The target is a DUF2268 domain-containing protein from Anaerovibrio, or possibly one domain of it. The site spans loops, strands and helices, combining a lysine-rich stretch with a helical surface that carries histidines and glutamates.

Target sequence: MMFTCNIDSFLENELVKIRGYFYKLMANFPNDSFEKMLGERKEWLPLIYMSDEVIVIPKGNGPFDKQLGKSIKKGYSVFIYHEAVKEYCCKFHLENEYESALSMVLAHEYFHSIHRIWDEKAYLQDASPRKGISMERKHQLTESLADYFAFSWLSSHEGSDYMAVAKHRKGLWKEYAPANWPYSSALVFVNSPEIFFEILRLLKSNPAMAYRKLSS

The binder is a nanobody (VHH), starting from this sequence: QVQLVESGGGLVQPGGSLRLSCAASGFTFEIHYMTWVRQAPGKGPEWIATIDDVSDTAYADSTKGRFTISRDNAKNTLYLQMTSLKPEDTALYYCARQDHGSGGDPPYGYRGPGTQVTVSS

The predicted pose of the binder on its target:
Amino acid sequence: MMFTCNIDSFLENELVKIRGYFYKLMANFPNDSFEKMLGERKEWLPLIYMSDEVIVIPKGNGPFDKQLGKSIKKGYSVFIYHEAVKEYCCKFHLENEYESALSMVLAHEYFHSIHRIWDEKAYLQDASPRKGISMERKHQLTESLADYFAFSWLSSHEGSDYMAVAKHRKGLWKEYAPANWPYSSALVFVNSPEIFFEILRLLKSNPAMAYRKLSS
Amino acid sequence: QVQLVESGGGLVQPGGSLRLSCAASGFTFEIHYMTWVRQAPGKGPEWIATIDDVSDTAYADSTKGRFTISRDNAKNTLYLQMTSLKPEDTALYYCARQDHGSGGDPPYGYRGPGTQVTVSS
Repeated sequence: MMFTCNIDSFLENELVKIRGYFYKLMANFPNDSFEKMLGERKEWLPLIYMSDEVIVIPKGNGPFDKQLGKSIKKGYSVFIYHEAVKEYCCKFHLENEYESALSMVLAHEYFHSIHRIWDEKAYLQDASPRKGISMERKHQLTESLADYFAFSWLSSHEGSDYMAVAKHRKGLWKEYAPANWPYSSALVFVNSPEIFFEILRLLKSNPAMAYRKLSS
Repeated sequence: QVQLVESGGGLVQPGGSLRLSCAASGFTFEIHYMTWVRQAPGKGPEWIATIDDVSDTAYADSTKGRFTISRDNAKNTLYLQMTSLKPEDTALYYCARQDHGSGGDPPYGYRGPGTQVTVSS
């Protein structure tokens, strides 16, 4: 068995809280499609897999070369690569914030799972040259949305280890923005949170406009 | 160590068929999205097709209906069946691991060295 389902009571409790935060956040900006979908699935939570695997990725234009988490289509499940998260914390001097870093990764992957349930084609049909939307732009958008959600979740914990991880993540966005690190586009949403909600409204019905809003 | 190794390329006449293979090792193949990409001389990479972890697929308009992506998770192998080949299909074809996630692969970031397909009379 390559993957072990390890249901940590911490992560299960975090997931319930993250779902509650998602509903609170979405109440600030009505979205009929999300509200209808969530109303039918308001109690739903993804399965969490704590995986011992270390997935090496091309470092490219980003700060780290291991995958921290993943969302998959099957069961809309999420994976936490806890050894990679430990290595991440070691590299960035967050050893005392390990649980808050796990919560960041979980919130990021939870957002992907909800987005995938709502619009499965966003994750499979990544590019359409006819519409002027490149695979790079789609990747940039999906990851920056999920990363901003995780940042927002962490930032809601005033005076905590969560805030320390949030500040760290925003610092990486700033540091790697000149290198066009896709996750750095989350800074658009920090500066103008209304753009995050407007993009969510447009993602399914008018994706070209959603991508243009990210540029502004 | 993650490896992707493509094979099955070659010289083929217009209208012909080829089946490309991509052998994967060093990671858990069945949970990753996999992608075929091609690059013609002097051009940027062109996305061809993606297959997800439950074998749902998406295709670029330029190859839709002529190319079929598939996977065999038991053999850790990705395939591209190409038919009705045209001179415009001449390119280096490579497979890429492509996922969404915190710290996931950038587009075309982890790929094999490719296999050459040449469509010529």

Every structure and binding outcome here is a computer prediction, not a measurement. Residues are numbered sequentially along each chain, not by an antibody scheme.

At the start, the binder's CDR1 loop lies against target K70, CDR2 meets target K73, K74 and L124, and CDR3 reaches target H108, M135, H139 and Y183. Each trial modifies the best design so far and is compared with it.

## Trial 1

Q: How does the starting design respond to T57W/P107Y, in CDR2 and CDR3?

A: It ranks lower, and neither change is kept. Binder P107 rests against target M135, E136 and H139, whereas tyrosine only grazes M135. Tryptophan at 57, like threonine, hardly reaches target L124. The lost proline packing is a plausible cause.

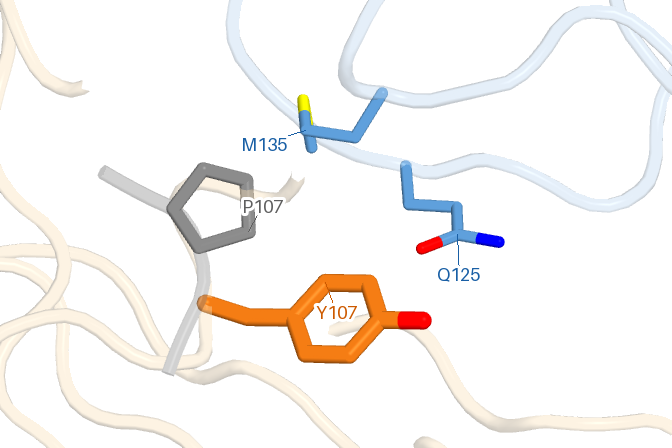
P107Y near target Q125 and M135, with the old binder overlaid on the new pose; the old side chain is gray, the new one orange and target residues blue. Only one of the repeated predictions is pictured each time, with dashes for its possible hydrogen bonds; the discussion ignores those that don't recur across predictions.

## Trial 2

Q: What does H32Y/P106K, in CDR1 and CDR3, do?

A: Predicted binding is stronger, and both changes carry forward. Binder Y32 still lies against target K70, but its hydrogen bond moves from K70 to Q67. Binder K106 brushes target K59 and G60 as well as H139. Elsewhere, binder Q98 and Y110 gain hydrogen bonds to the target backbone, perhaps offsetting losses that include binder D99's salt bridge to target K70.

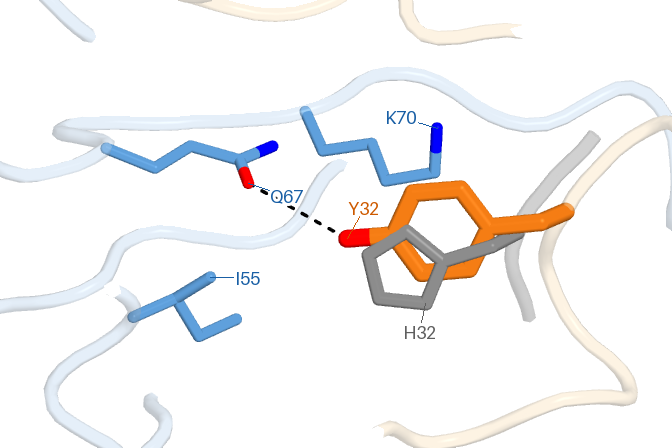
H32Y with target I55, Q67 and K70.

## Trial 3

Q: How does D53Q/S102L, in CDR2 and CDR3, fare?

A: It ranks far lower and is dropped. Binder D53 normally hydrogen-bonds to the backbone of target K73 and K74, and binder S102's backbone to target Y183. The variant docks differently, with Q53 beside target F151, K170 and V190, suggesting that one or both original residues help hold the pose.

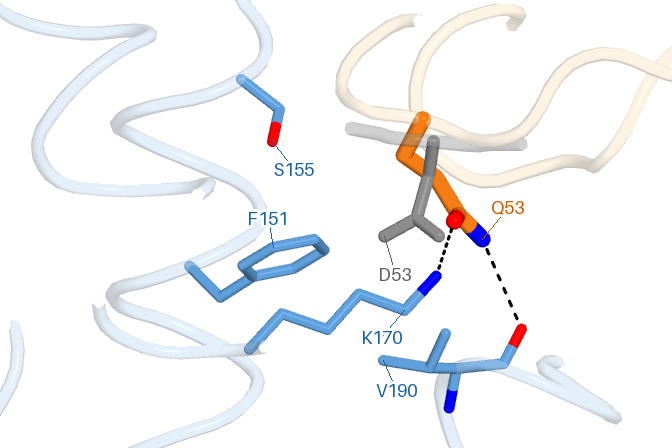
D53Q with target F151, K170 and V190, the old binder overlaid on the new pose.

## Trial 4

Q: What follows from V54E/H100Y, in CDR2 and CDR3?

A: By the model, the design is far less likely to bind, so both are discarded. Binder E54 touches target K73 and K74 as valine does, without forming a salt bridge. Binder Y100 stays against target Y123 and H139 but loses histidine's M135 contact and hydrogen bond to H139. Either change could be responsible.

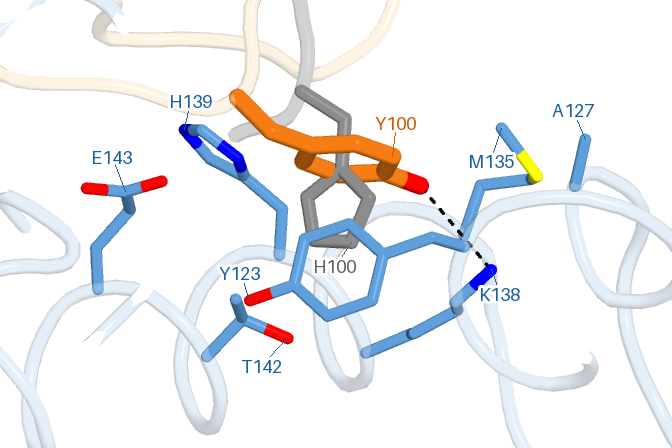
H100Y with target Y123, M135 and H139.

## Trial 5

Q: What happens with D99E/H100T/G103Y, all in CDR3?

A: The design ranks higher, and all three are kept. Glycine at 103 offers only a backbone hydrogen bond to target Y183, while tyrosine nestles against target L68, G69, V105 and H108. Binder E99 now leans on target P58, and T100 preserves histidine's contacts. Binder G101 and S102 gain hydrogen bonds to target S71 and K70, respectively. Filling space with a ring probably helps, though its share is not isolated.

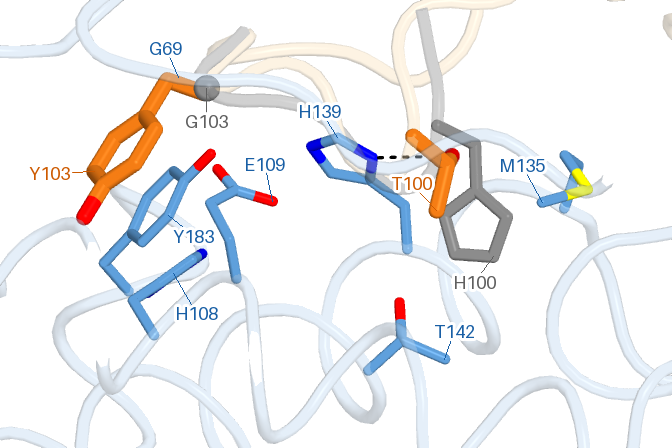
G103Y and H100T with target G69, H108, M135 and H139.

## Trial 6

Q: Where does D105L/P107H, in CDR3, leave the design?

A: It ranks far lower, and the pair is rejected. Binder D105 hydrogen-bonds to target W181 and the backbone of N61 and G62, which a leucine side chain cannot do. The proline that fits against target M135, E136 and H139 also goes. The model cannot place the variant reliably, so its contacts are unknown.

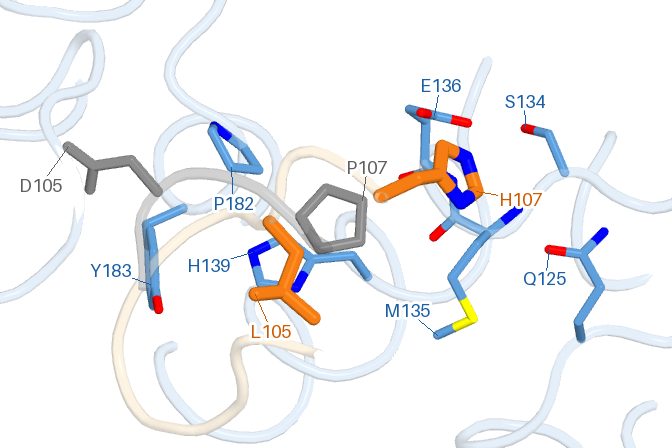
D105L and P107H overlaid on the earlier pose, with target M135, E136, H139 and Y183.

## Trial 7

Q: What is the effect of I31T/G101N/G104Q, in CDR1 and CDR3?

A: Predicted binding is much weaker, and none is retained. Binder position 31 trades packing against target F3, K70 and F79 for hydrogen bonds to K70. Binder N101 and Q104 add hydrogen bonds to target S71 and Q67, but binder T100 loses its bond to target H139 and its Y123 contact. The new polar contacts may not repay the lost hydrophobic packing.

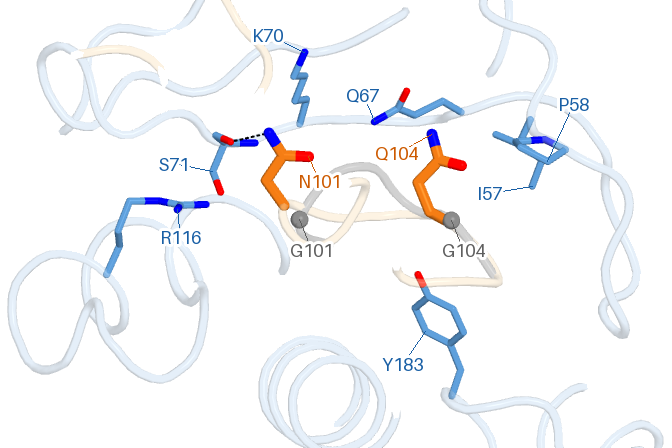
G101N and G104Q with target I57, Q67, K70 and S71.

## Trial 8

Q: How does G101Y/D105N, in CDR3, compare?

A: It is far less likely to bind, by the model, and is set aside. No dependable pose emerges. Binder G101 bonds through its backbone to target S71 and E143, where a ring may be hard to accommodate. Asparagine at 105 removes a charge that may suit the target backbone at N61 and G62.

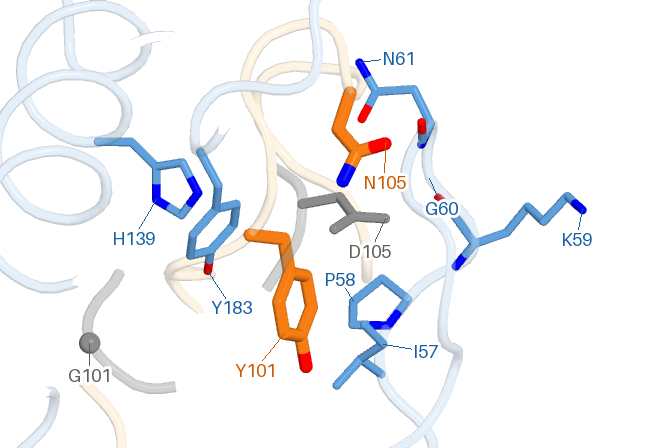
G101Y and D105N overlaid on the earlier pose, with target G60, N61, H139 and Y183.

## Trial 9

Q: What comes of Y103F/G104A, in CDR3?

A: Predicted binding is stronger, and both join the best design so far. Binder F103 keeps the ring against target L68, G69 and H108, and touches E109 in place of V105. Binder A104 retains the backbone hydrogen bonds to target H139 and Y183, although T100 loses its own bond to H139. Shedding a hydroxyl may ease burial of the ring, and alanine may steady the loop, but the trial cannot separate these ideas.

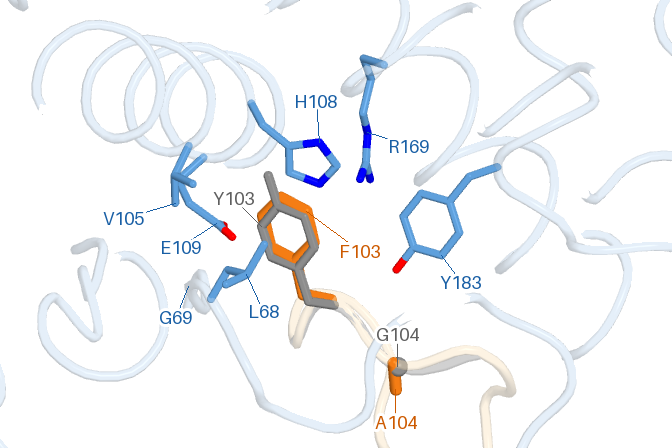
Y103F and G104A with target L68, G69, H108, E109 and Y183.

## Trial 10

Q: How does the design respond to T100F/A104G/D105E, in CDR3?

A: It ranks much lower, so the changes are dropped. Binder F100 adds target Y123 and K138 to threonine's contacts, G104 keeps the backbone bonds, and E105 bonds to the same partners as aspartate, losing its packing against target W181. These contacts do not explain so large a fall.

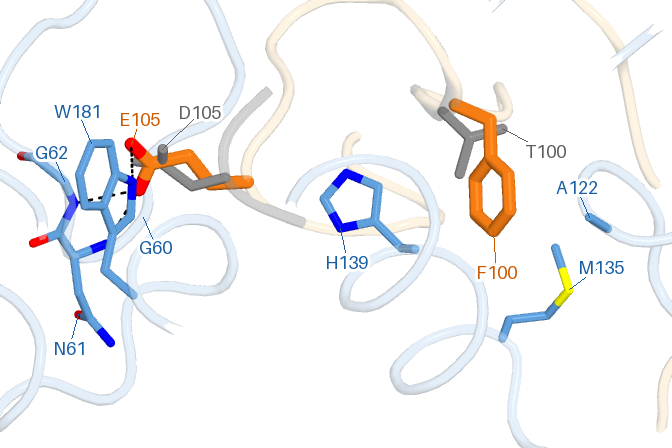
D105E and T100F with target N61, G62, M135, H139 and W181.

## Trial 11

Q: What does T50Y/T100Y/D105H, in CDR2 and CDR3, do?

A: Predicted binding becomes far weaker, and nothing is kept. Binder T50 lightly touches target L124 and Q125, T100 sits against target M135 and H139, and D105 holds the target loop around N61. Larger rings could crowd these places or disrupt aspartate's bonds, but the variant's pose is too uncertain to tell.

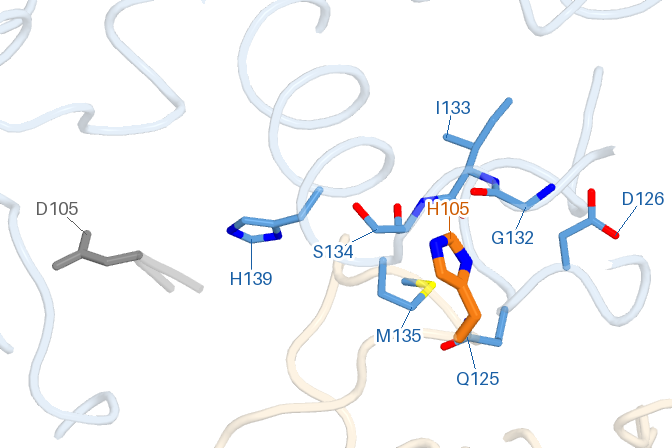
D105H overlaid on the earlier pose, with target Q125, D126, M135 and H139.

## Trial 12

Q: How does V54E/T100S/P107L, in CDR2 and CDR3, fare?

A: The variant ranks far lower and is discarded. Binder E54 again forms no salt bridge with target K73 or K74. Serine at 100 only skims target M135 and H139, where threonine fits closely, and leucine at 107 loses target E136. Binder Y108 also leaves target M135, so looser packing on this helix may contribute.

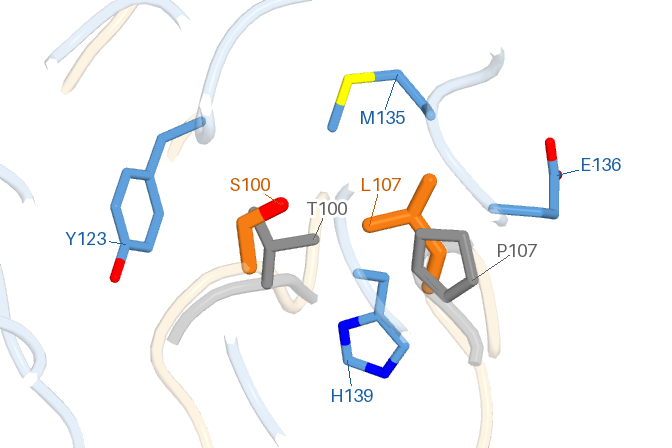
T100S and P107L with target Y123, M135, E136 and H139.

## Trial 13

Q: What happens with T50L/Y108F, in CDR2 and CDR3?

A: The model finds it less likely to bind, and neither change stays. Binder L50 meets target L124 more fully than threonine does, and F108 keeps tyrosine's contact with target M135. Binder Q98 loses its hydrogen bond to the target Y123 backbone, which may outweigh the added packing.

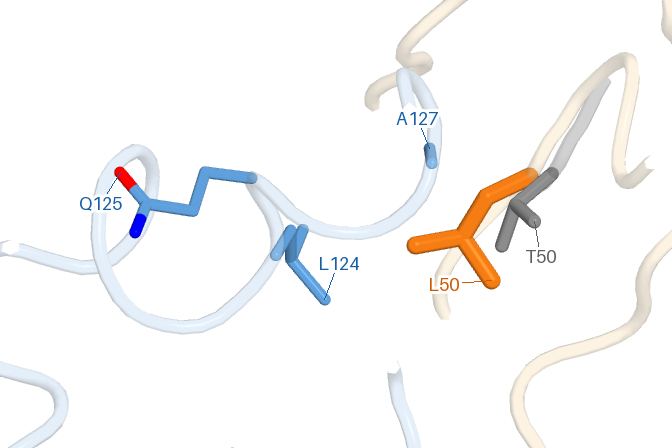
T50L with target L124, Q125 and A127.

## Trial 14

Q: What follows from E30Y/P107N, in CDR1 and CDR3?

A: Modelled binding is much weaker, and both are rejected. The variant has no trustworthy placement. Binder E30 makes no consistent target contact, whereas P107 lies on target M135, E136 and H139. That makes losing proline the likelier cause, without clearing E30Y.

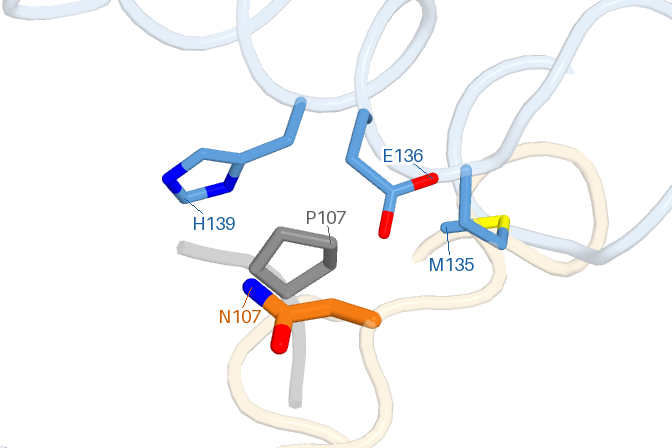
P107N overlaid on the earlier pose, with target M135, E136 and H139.

## Trial 15

Q: How does Y32K/Y110N, in CDR1 and CDR3, compare?

A: It ranks far lower and is not kept. Each binder tyrosine combines packing with a hydrogen bond: Y32 with target K70 and Q67, and Y110 with target P58 and the V56 backbone. Both rings go, and the new lysine might repel target K70, though no reliable pose shows this.

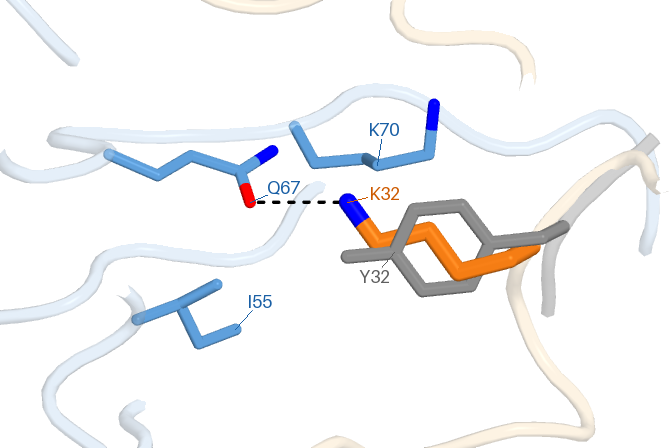
Y32K with target I55, Q67 and K70.

## Trial 16

Q: What is the effect of A104G/K106P, which restores two starting residues in CDR3?

A: Predicted binding is far weaker, so A104 and K106 stay. Glycine keeps the backbone bond to target Y183 but not to H139, and proline lacks the bond that lysine now makes to the target K59 backbone. Binder E99, F103 and D105 also lose some packing, suggesting that the pair affects the shape of the whole loop.

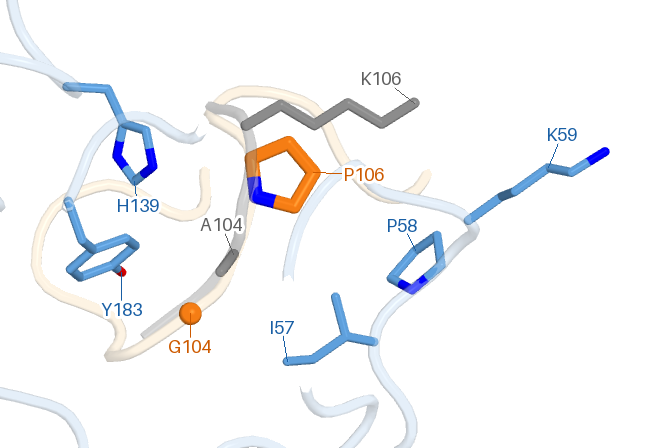
A104G and K106P with target K59, H139 and Y183.

## Trial 17

Q: What comes of Y33E/Y59V, in CDR1 and CDR2?

A: It ranks about the same, and the best design so far stands. Binder Y33 hydrogen-bonds to target R116 and lies against L124, while glutamate instead forms salt bridges with target K70 and R116. Valine at 59 gives up a faint contact with target A127. The gains and losses may roughly cancel.

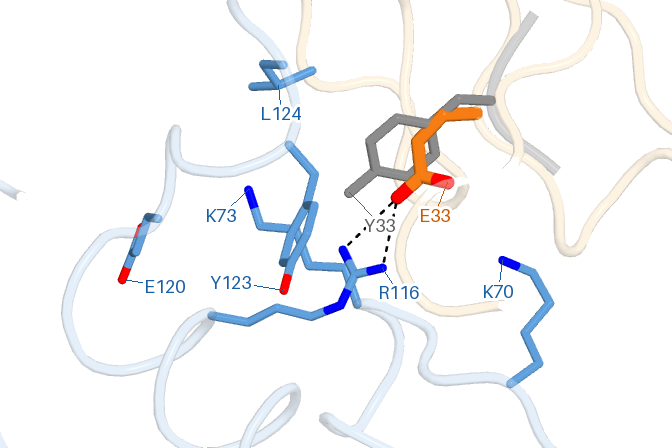
Y33E with target K70, R116 and L124.

## The overall best design

The design from trial 9 is the best, ranking far higher than the start and having a confidently predicted interface. It carries H32Y/D99E/H100T/G103F/G104A/P106K.

Final sequence: QVQLVESGGGLVQPGGSLRLSCAASGFTFEIYYMTWVRQAPGKGPEWIATIDDVSDTAYADSTKGRFTISRDNAKNTLYLQMTSLKPEDTALYYCARQETGSFADKPYGYRGPGTQVTVSS

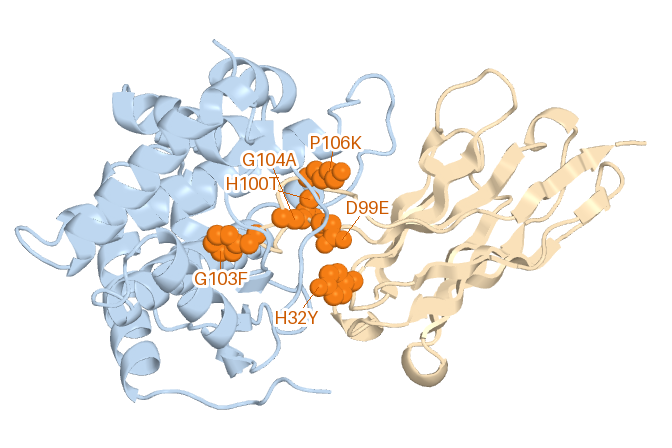
The whole final complex, with the target pale blue, the binder pale orange and side chains that differ from the start as orange spheres.

## What this target wants

The predictions favor a closely fitted CDR3, although every trial combines changes, so preferences at single positions are inferences. An aromatic ring at binder 103 suits the space by target L68, G69 and H108. Around it, the favored residues are compact: T100 against target M135 and H139, and G101 and A104 bonding through their backbones. Binder D105 and K106 supply hydrogen bonds to the target loop from K59 to G62, while binder P107 covers target M135, E136 and H139.

Around this core, the favored binder keeps hydrophobic I31 against target F79, tyrosines at 32 and 110 that both pack and hydrogen-bond, and aspartates at 52, 53 and 56 around target K73. Binder position 33 appears to accept tyrosine or glutamate.

The predictions argue against replacing binder D105 or P107, since every variant doing so ranks lower, even with glutamate or asparagine at 105. Tyrosine, phenylalanine or serine at 100, larger residues at 101 and glutamate at 54 likewise appear only in variants with much weaker predicted binding.